Side-chain replacements in a minibinder against a Cysteiniphilum Maf family protein

The target is a Maf family protein from Cysteiniphilum, or possibly one domain of it. The site comprises an exposed strand, the largely nonpolar helical surface beside it and several surrounding loops.

Target sequence: MTKAHTKDRAFSQLQSFSGQCVKFMTSLYLVDTESHHEFIDHAQFNVHFRDLSAQEILNYLAQEDVLNCAGSFKVEGLGISLFERLEGDDFNSLIGLPLIMLNNALINHFNINPLNSF

Starting binder, 73 residues: EIRPESLAFLVDQLRSLLQRTKLRDFRIRVQTIIFVYDDDDGELRQVGKQSADLRISTGDNRLVVTVTRVSAQ

Co-folded model of the target and the binder:
Amino acid sequence: MTKAHTKDRAFSQLQSFSGQCVKFMTSLYLVDTESHHEFIDHAQFNVHFRDLSAQEILNYLAQEDVLNCAGSFKVEGLGISLFERLEGDDFNSLIGLPLIMLNNALINHFNINPLNSF
Amino acid sequence: EIRPESLAFLVDQLRSLLQRTKLRDFRIRVQTIIFVYDDDDGELRQVGKQSADLRISTGDNRLVVTVTRVSAQ
Repeated sequence: MTKAHTKDRAFSQLQSFSGQCVKFMTSLYLVDTESHHEFIDHAQFNVHFRDLSAQEILNYLAQEDVLNCAGSFKVEGLGISLFERLEGDDFNSLIGLPLIMLNNALINHFNINPLNSF
Repeated sequence: EIRPESLAFLVDQLRSLLQRTKLRDFRIRVQTIIFVYDDDDGELRQVGKQSADLRISTGDNRLVVTVTRVSAQ
């Protein structure tokens, strides 16, 4: 879904998520630029939205500027109140960077362990 | 979902995580596709797409994490 350019579009999108499971499929591509060794992986993260009334959606949109956010919400603010539950390995994937997957790749694939790299 | 300020927080976490490593330079691409299940025909419907490109590099014995591109659809 693209950025909503008006509150009308954002309202319609959030209304369509009401009571639904919205699935985020995140892929990670990581390459060591000197050796050209690369790593690719993906993970699913599911957002289970509450049943939301029209008034609740309007109130949310009045409090947060989300017209530039894909999906018309942001999880790191008031948006957590839109969700009934989250399902996945890493909340950071939902924000935009799968830090656990990245760390696992560094440790297991590239032999770089931040806990041992003093 | 990917916002510059949210990504900046994650970049700071990544920098802190990696600041103690003997680092190699990396390029990172993250792409997220967002789906909703369509009850009418039993298929997942794509409702959004986001991507970010980052680079991890070392200069003057300092770790630098740079966001080089962000897009959302």

The binder's first strand pairs with the target backbone from Lys23 to Thr33, while its helix lies against target Ile95, Leu97, Leu99 and Leu102. All structures, and all gains, losses and ties described here, come from computation rather than measurement. Each trial modifies the current lead, initially the starting binder, and every replacement is in the binder.

Trial 1 combines E1F, F26R and I28L and is predicted to be very harmful. No reliable binding arrangement emerges. In the lead, binder Glu1 rests on target Ala70 and Phe73, while Phe26 and Ile28, on the first strand, cover a patch including target Leu30, Leu102, Leu106 and Phe110. Putting a charge on that greasy surface is a plausible cause, though untested alone.

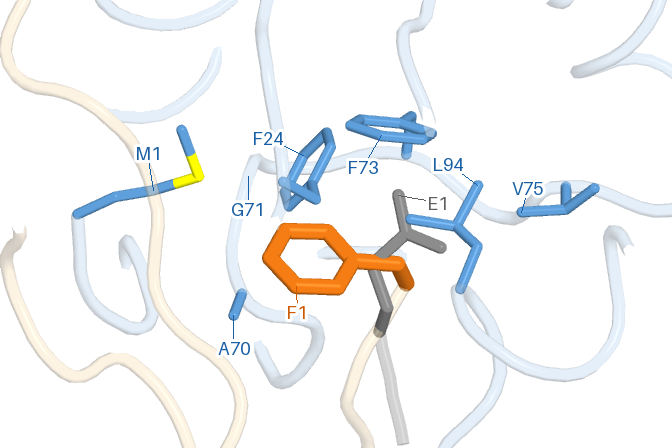
E1F near target Ala70 and Phe73, with the old side chain gray, the new one orange and target residues blue. Dashes in these pictures mark polar contacts in a single prediction; some don't hold up in repeat predictions, and the text doesn't count them.

Trial 2, Q50L with A72Q, comes out level in the prediction. Leu50, on the binder's second strand, settles against target Ala70, which glutamine only grazed. Gln72, on the third, merely brushes target Asn68 to Ala70. These peripheral contacts appear to add little.

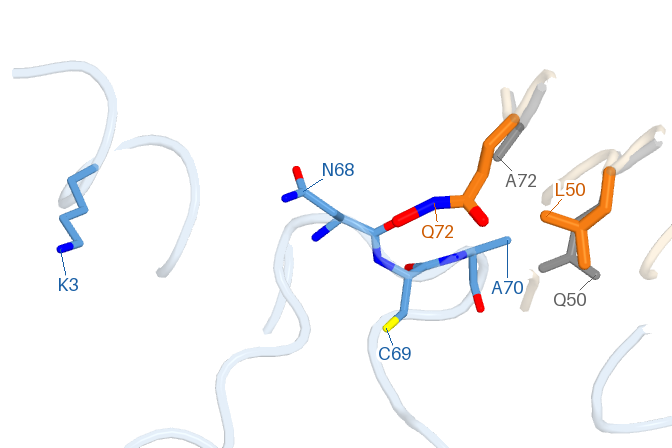
Q50L and A72Q beside target Asn68, Cys69 and Ala70.

In trial 3, E1F, L10Q and T32F are expected to hurt. Binder Gln10 hydrogen-bonds to target backbone at Asn92, Gly96 and Leu97, where leucine offered nonpolar packing from the helix. Phe32 reaches target Ser93 to Gly96 but gives up threonine's hydrogen bond to target Thr26, and Phe1 loses target Phe73. The new contacts may not repay the cost of burying a polar amide.

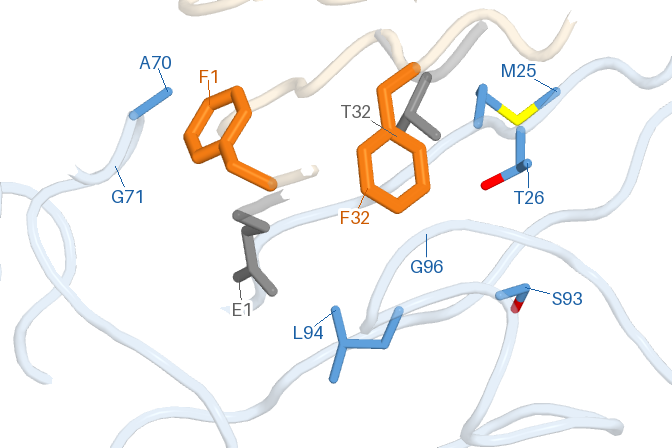
E1F and T32F with target Thr26, Ala70, Ser93, Leu94 and Gly96.

Trial 4 introduces I2V, L7V and V36L, with no predicted change. Neither binder Val2 nor Val7 holds a steady contact, and their predecessors had little to lose. Leu36, on the pairing strand, keeps target Phe17 and Gln20 and adds Ser16, suggesting room for a larger side chain without a clear reward.

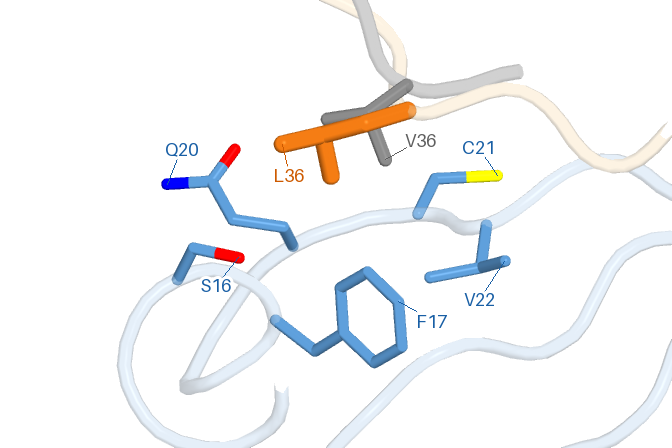
V36L beside target Ser16, Phe17 and Gln20.

With S6H, K22N and D25Q, trial 5 comes out behind in the prediction. Binder His6 retains serine's hydrogen bond to target Glu76 and adds packing on Ile95. In the binder loop, Gln25 preserves the backbone bonds to target Thr33, while Asn22 loses a faint touch on Ser117. Binder Glu5 now lies near the like-charged target Glu76, and Leu10 and Leu14 lose some packing, so the bulkier histidine may unseat the helix.

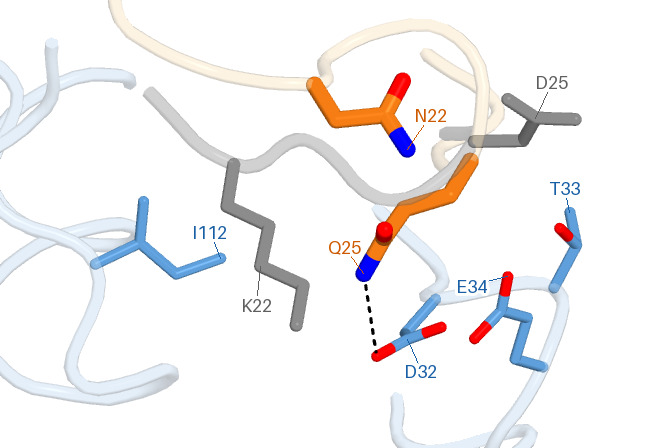
D25Q and K22N near target Asp32, Thr33, Glu34 and Ile112.

Trial 6 pairs E1P with R20G and is expected to help. Binder Pro1 only grazes target Cys69 and Ala70, and Gly20, just past the helix, exchanges arginine's packing on target Phe118 for a slight touch on Ser117. Elsewhere, binder Ile34 gains target Ala70, and the Val47 backbone bonds to target Gln13. Smaller residues may let the binder seat better, but the contacts give no firm explanation. Both replacements enter the current lead.

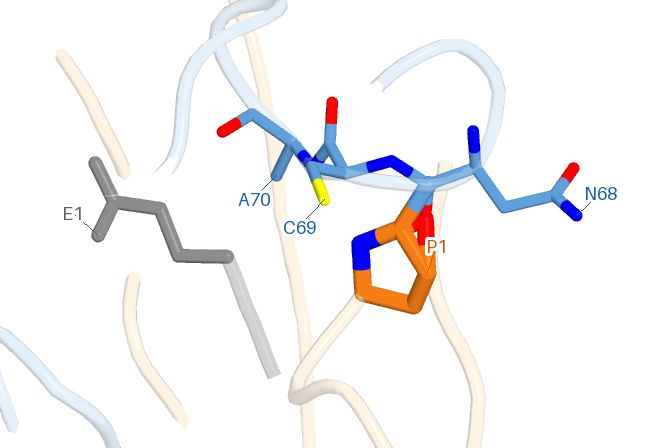
E1P near target Asn68, Cys69 and Ala70, with the old binder laid onto the new pose.

Trial 7, comprising I2F, T21V and N61G, is predicted to be harmless but brings no gain. Binder Phe2 keeps isoleucine's contact with target Gly96 and adds a backbone bond to Ile95. Val21 adds target Pro114 to the loop's contacts with Ile112 and Ser117, and position 61 stays off the interface. Binder Val30 loses target Pro98, perhaps offsetting these additions.

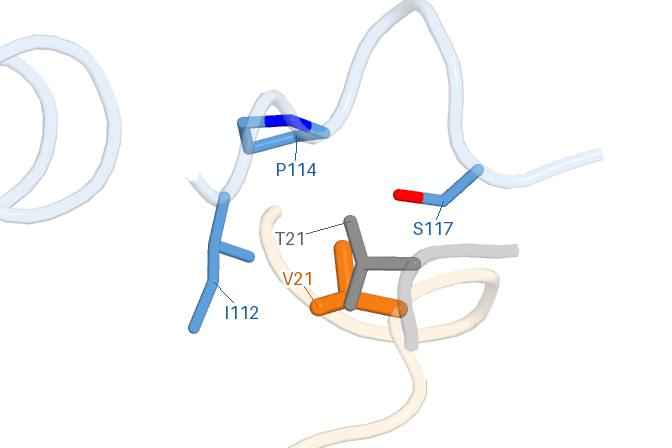
T21V among target Ile112, Pro114 and Ser117.

In trial 8, L10Q, L14I and F26S come out far behind in the prediction, leaving no dependable model of the complex. In the lead, binder Leu10 covers target Ile95 to Leu97, Leu14 meets Leu102, and Phe26 lies against Leu30, Leu106 and Phe110. Turning two large hydrophobic side chains polar probably weakens the anchoring of both helix and strand.

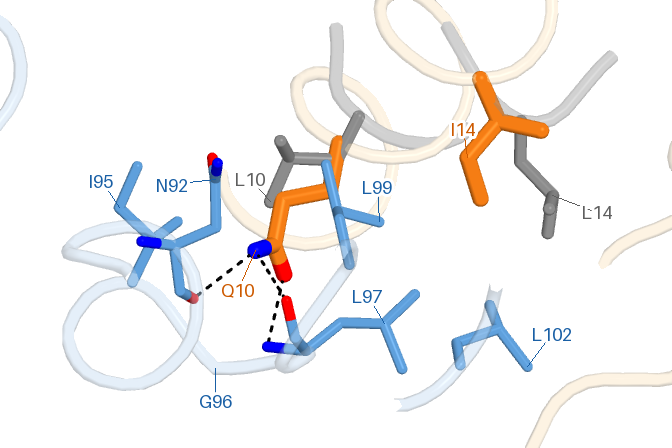
L10Q and L14I facing target Asn92, Ile95, Gly96, Leu97, Leu99 and Leu102.

Trial 9 applies F26R and I28L, which are expected to hurt badly. Binder Arg26 forms a salt bridge with target Asp32 and bonds to the Phe110 backbone, but abandons phenylalanine's packing on Leu30 and Leu106. Leu28 loses target Leu102. The binder shifts, breaking its Ser6 bond to target Glu76 and its Arg24 salt bridge to Asp32. The new polar links seem a poor substitute for nonpolar packing.

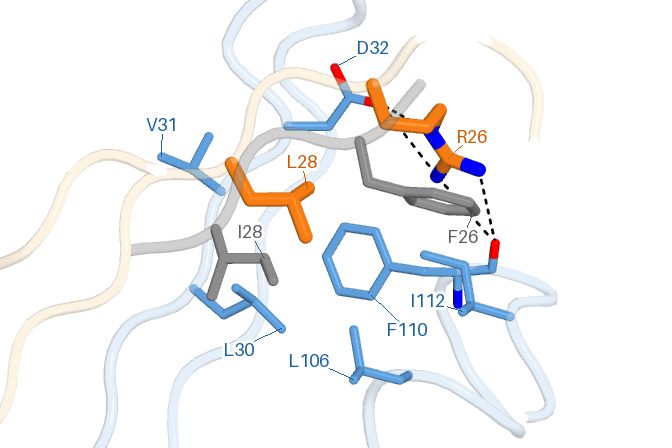
F26R and I28L with target Leu30, Asp32, Leu106 and Phe110, the old binder overlaid on the new pose.

Trial 10 brings together I2F, D25Y and F35E and comes out ahead in the prediction. Binder Tyr25 keeps the backbone bonds to target Thr33 and adds packing on Glu34. Replacing aspartate may also ease repulsion from this acidic loop. Phe2 still meets target Gly96, Glu35 preserves the strand bond to target Lys23, whose charge it could complement, and binder Leu23 gains target Ile112. No single replacement can be credited, and all three join the current lead.

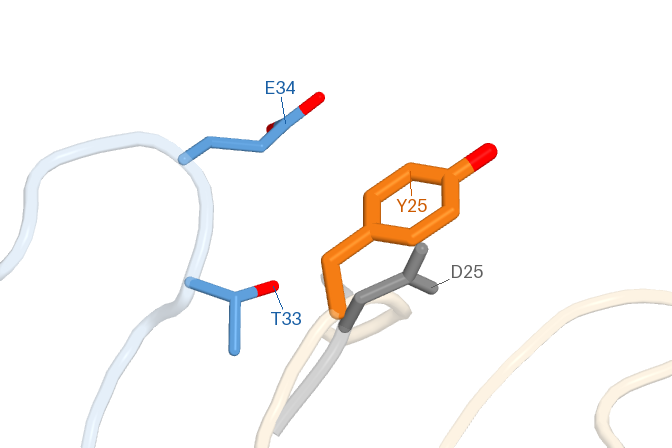
D25Y beside target Thr33 and Glu34.

Trial 11, with S6N, T21K and I28L, is predicted to be strongly harmful. Binder Asn6 packs against target Ile95 but loses the bond to Glu76. Lys21 leaves target Ile112 and Pro114 for Ser117 and Phe118, and Leu28 trades target Leu102 for target Leu28. Leucine branches farther from the backbone than isoleucine and may fit less well here, although any of these losses could matter.

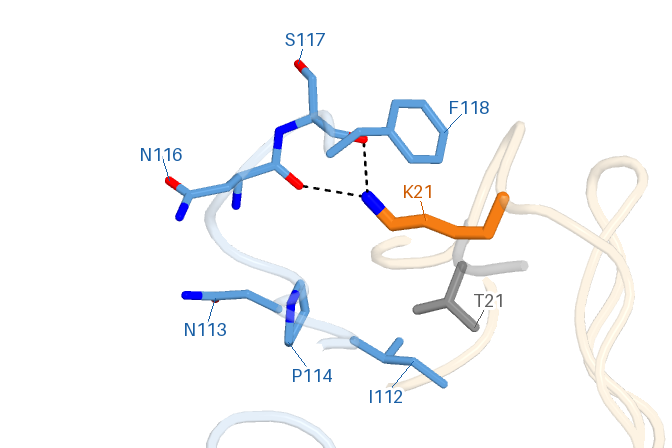
T21K near target Ile112, Pro114, Ser117 and Phe118.

F26R and Q31I put trial 12 far behind in the prediction. Binder Arg26 again turns to target Asp32 and the Phe110 backbone. The strand slips by two residues, so binder position 31 pairs with target Tyr29 instead of Ser27, and Arg27 takes over Thr33 from Tyr25. This suggests that the aromatic ring helps fix the strand's register.

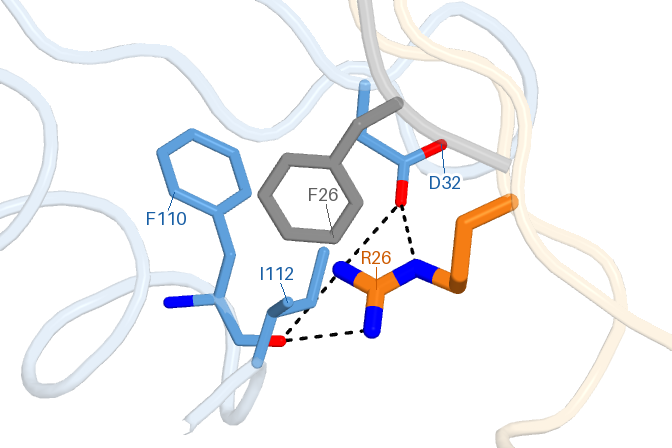
F26R with target Asp32, Phe110 and Ile112, the old binder superimposed on the new pose.

In trial 13, L10N and Q73N are expected to hurt. Binder Asn10 hydrogen-bonds to target Asn92 and the backbone of Gly96 and Leu97, but of leucine's packing retains only Leu97. Terminal Asn73 loses just a faint touch on target Ala70. As with glutamine, an amide at position 10 seems to suit this surface less well than leucine.

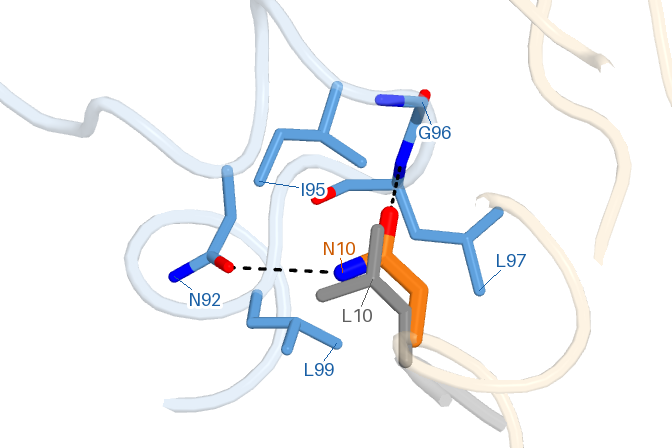
L10N among target Asn92, Ile95, Gly96, Leu97 and Leu99.

Trial 14 combines S6H, V30M and I33V and is predicted to be very harmful. Binder His6 keeps the bond to target Glu76, but Glu5 again approaches that acid. Met30 leaves valine's partner, target Pro98, for Leu28, Leu30, Leu97 and Leu102. The strand slides, pairing binder Val33 with target Ser27 rather than Met25. The longer methionine may favor this displaced arrangement.

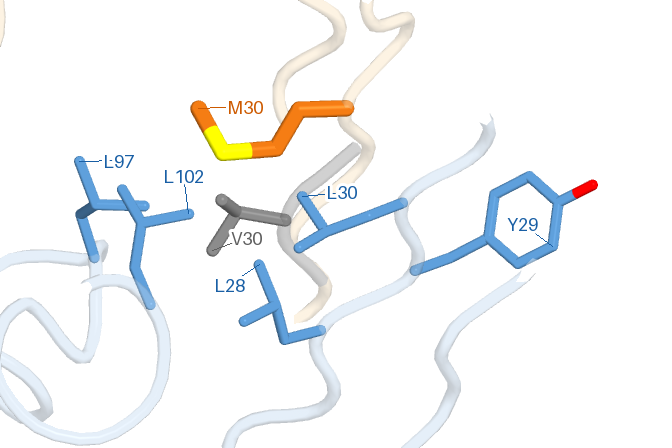
V30M near target Leu28, Leu30, Leu97 and Leu102, with the old binder laid over the new pose.

For trial 15, F9R with Q31I, the prediction is a tie. Neither residue at binder helix position 9 steadily touches the target, and Ile31 keeps glutamine's backbone pairing with target Ser27. That Q31I is tolerated here points to F26R as the main liability in trial 12.

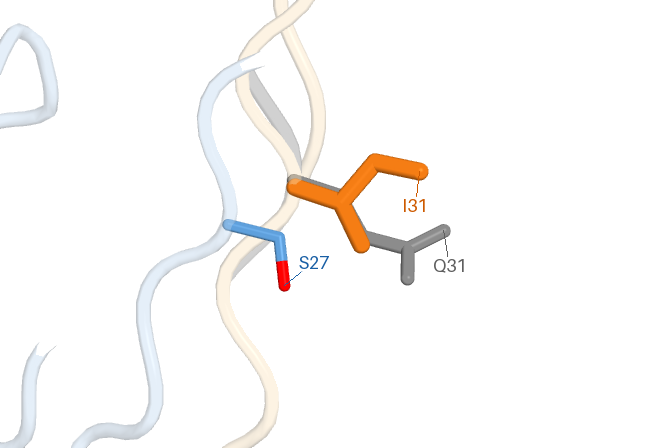
Q31I opposite target Ser27.

Trial 16, R29Q with A72G, comes out behind in the prediction. Binder Gln29 pairs with and rests against target Tyr29 as arginine did, and Gly72 loses only a marginal touch on target Asn68. The contacts leave this outcome unexplained.

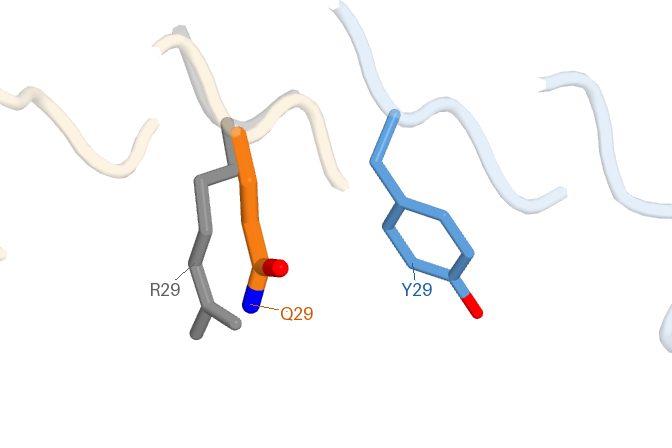
R29Q beside target Tyr29.

The best design overall is that of trial 10, carrying E1P, I2F, R20G, D25Y and F35E. It comes out far ahead of the start in the prediction, with a confidently modelled interface.

Final binder: PFRPESLAFLVDQLRSLLQGTKLRYFRIRVQTIIEVYDDDDGELRQVGKQSADLRISTGDNRLVVTVTRVSAQ

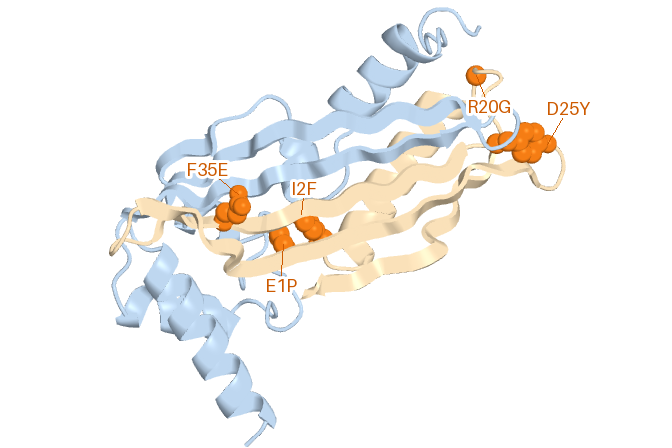
The final complex, with the target pale blue, the binder pale orange and side chains that differ from the start as orange spheres.

The predictions favor a binder whose residues 25 to 35 pair in register with target Thr33 to Lys23, supported by nonpolar side chains. Although replacements were never tested singly, the pattern favors aromatic Phe26 near target Phe110, β-branched Ile28 against Leu30 and Leu102, compact Val30 on Pro98, and Thr32 bonded to Thr26. On the binder helix, it favors Leu10 and Leu14 against the target's Ile95 to Leu99 surface, and a small Ser6 bonded to Glu76. At the margins, binder Pro1 with Gly20, and Phe2 with Tyr25 and Glu35, are favored as groups, and Arg29 is best retained. The predictions argue against polar residues at binder positions 10 and 26, larger ones at 6 and 30, leucine at 28 and lysine at 21, even where these make new contacts.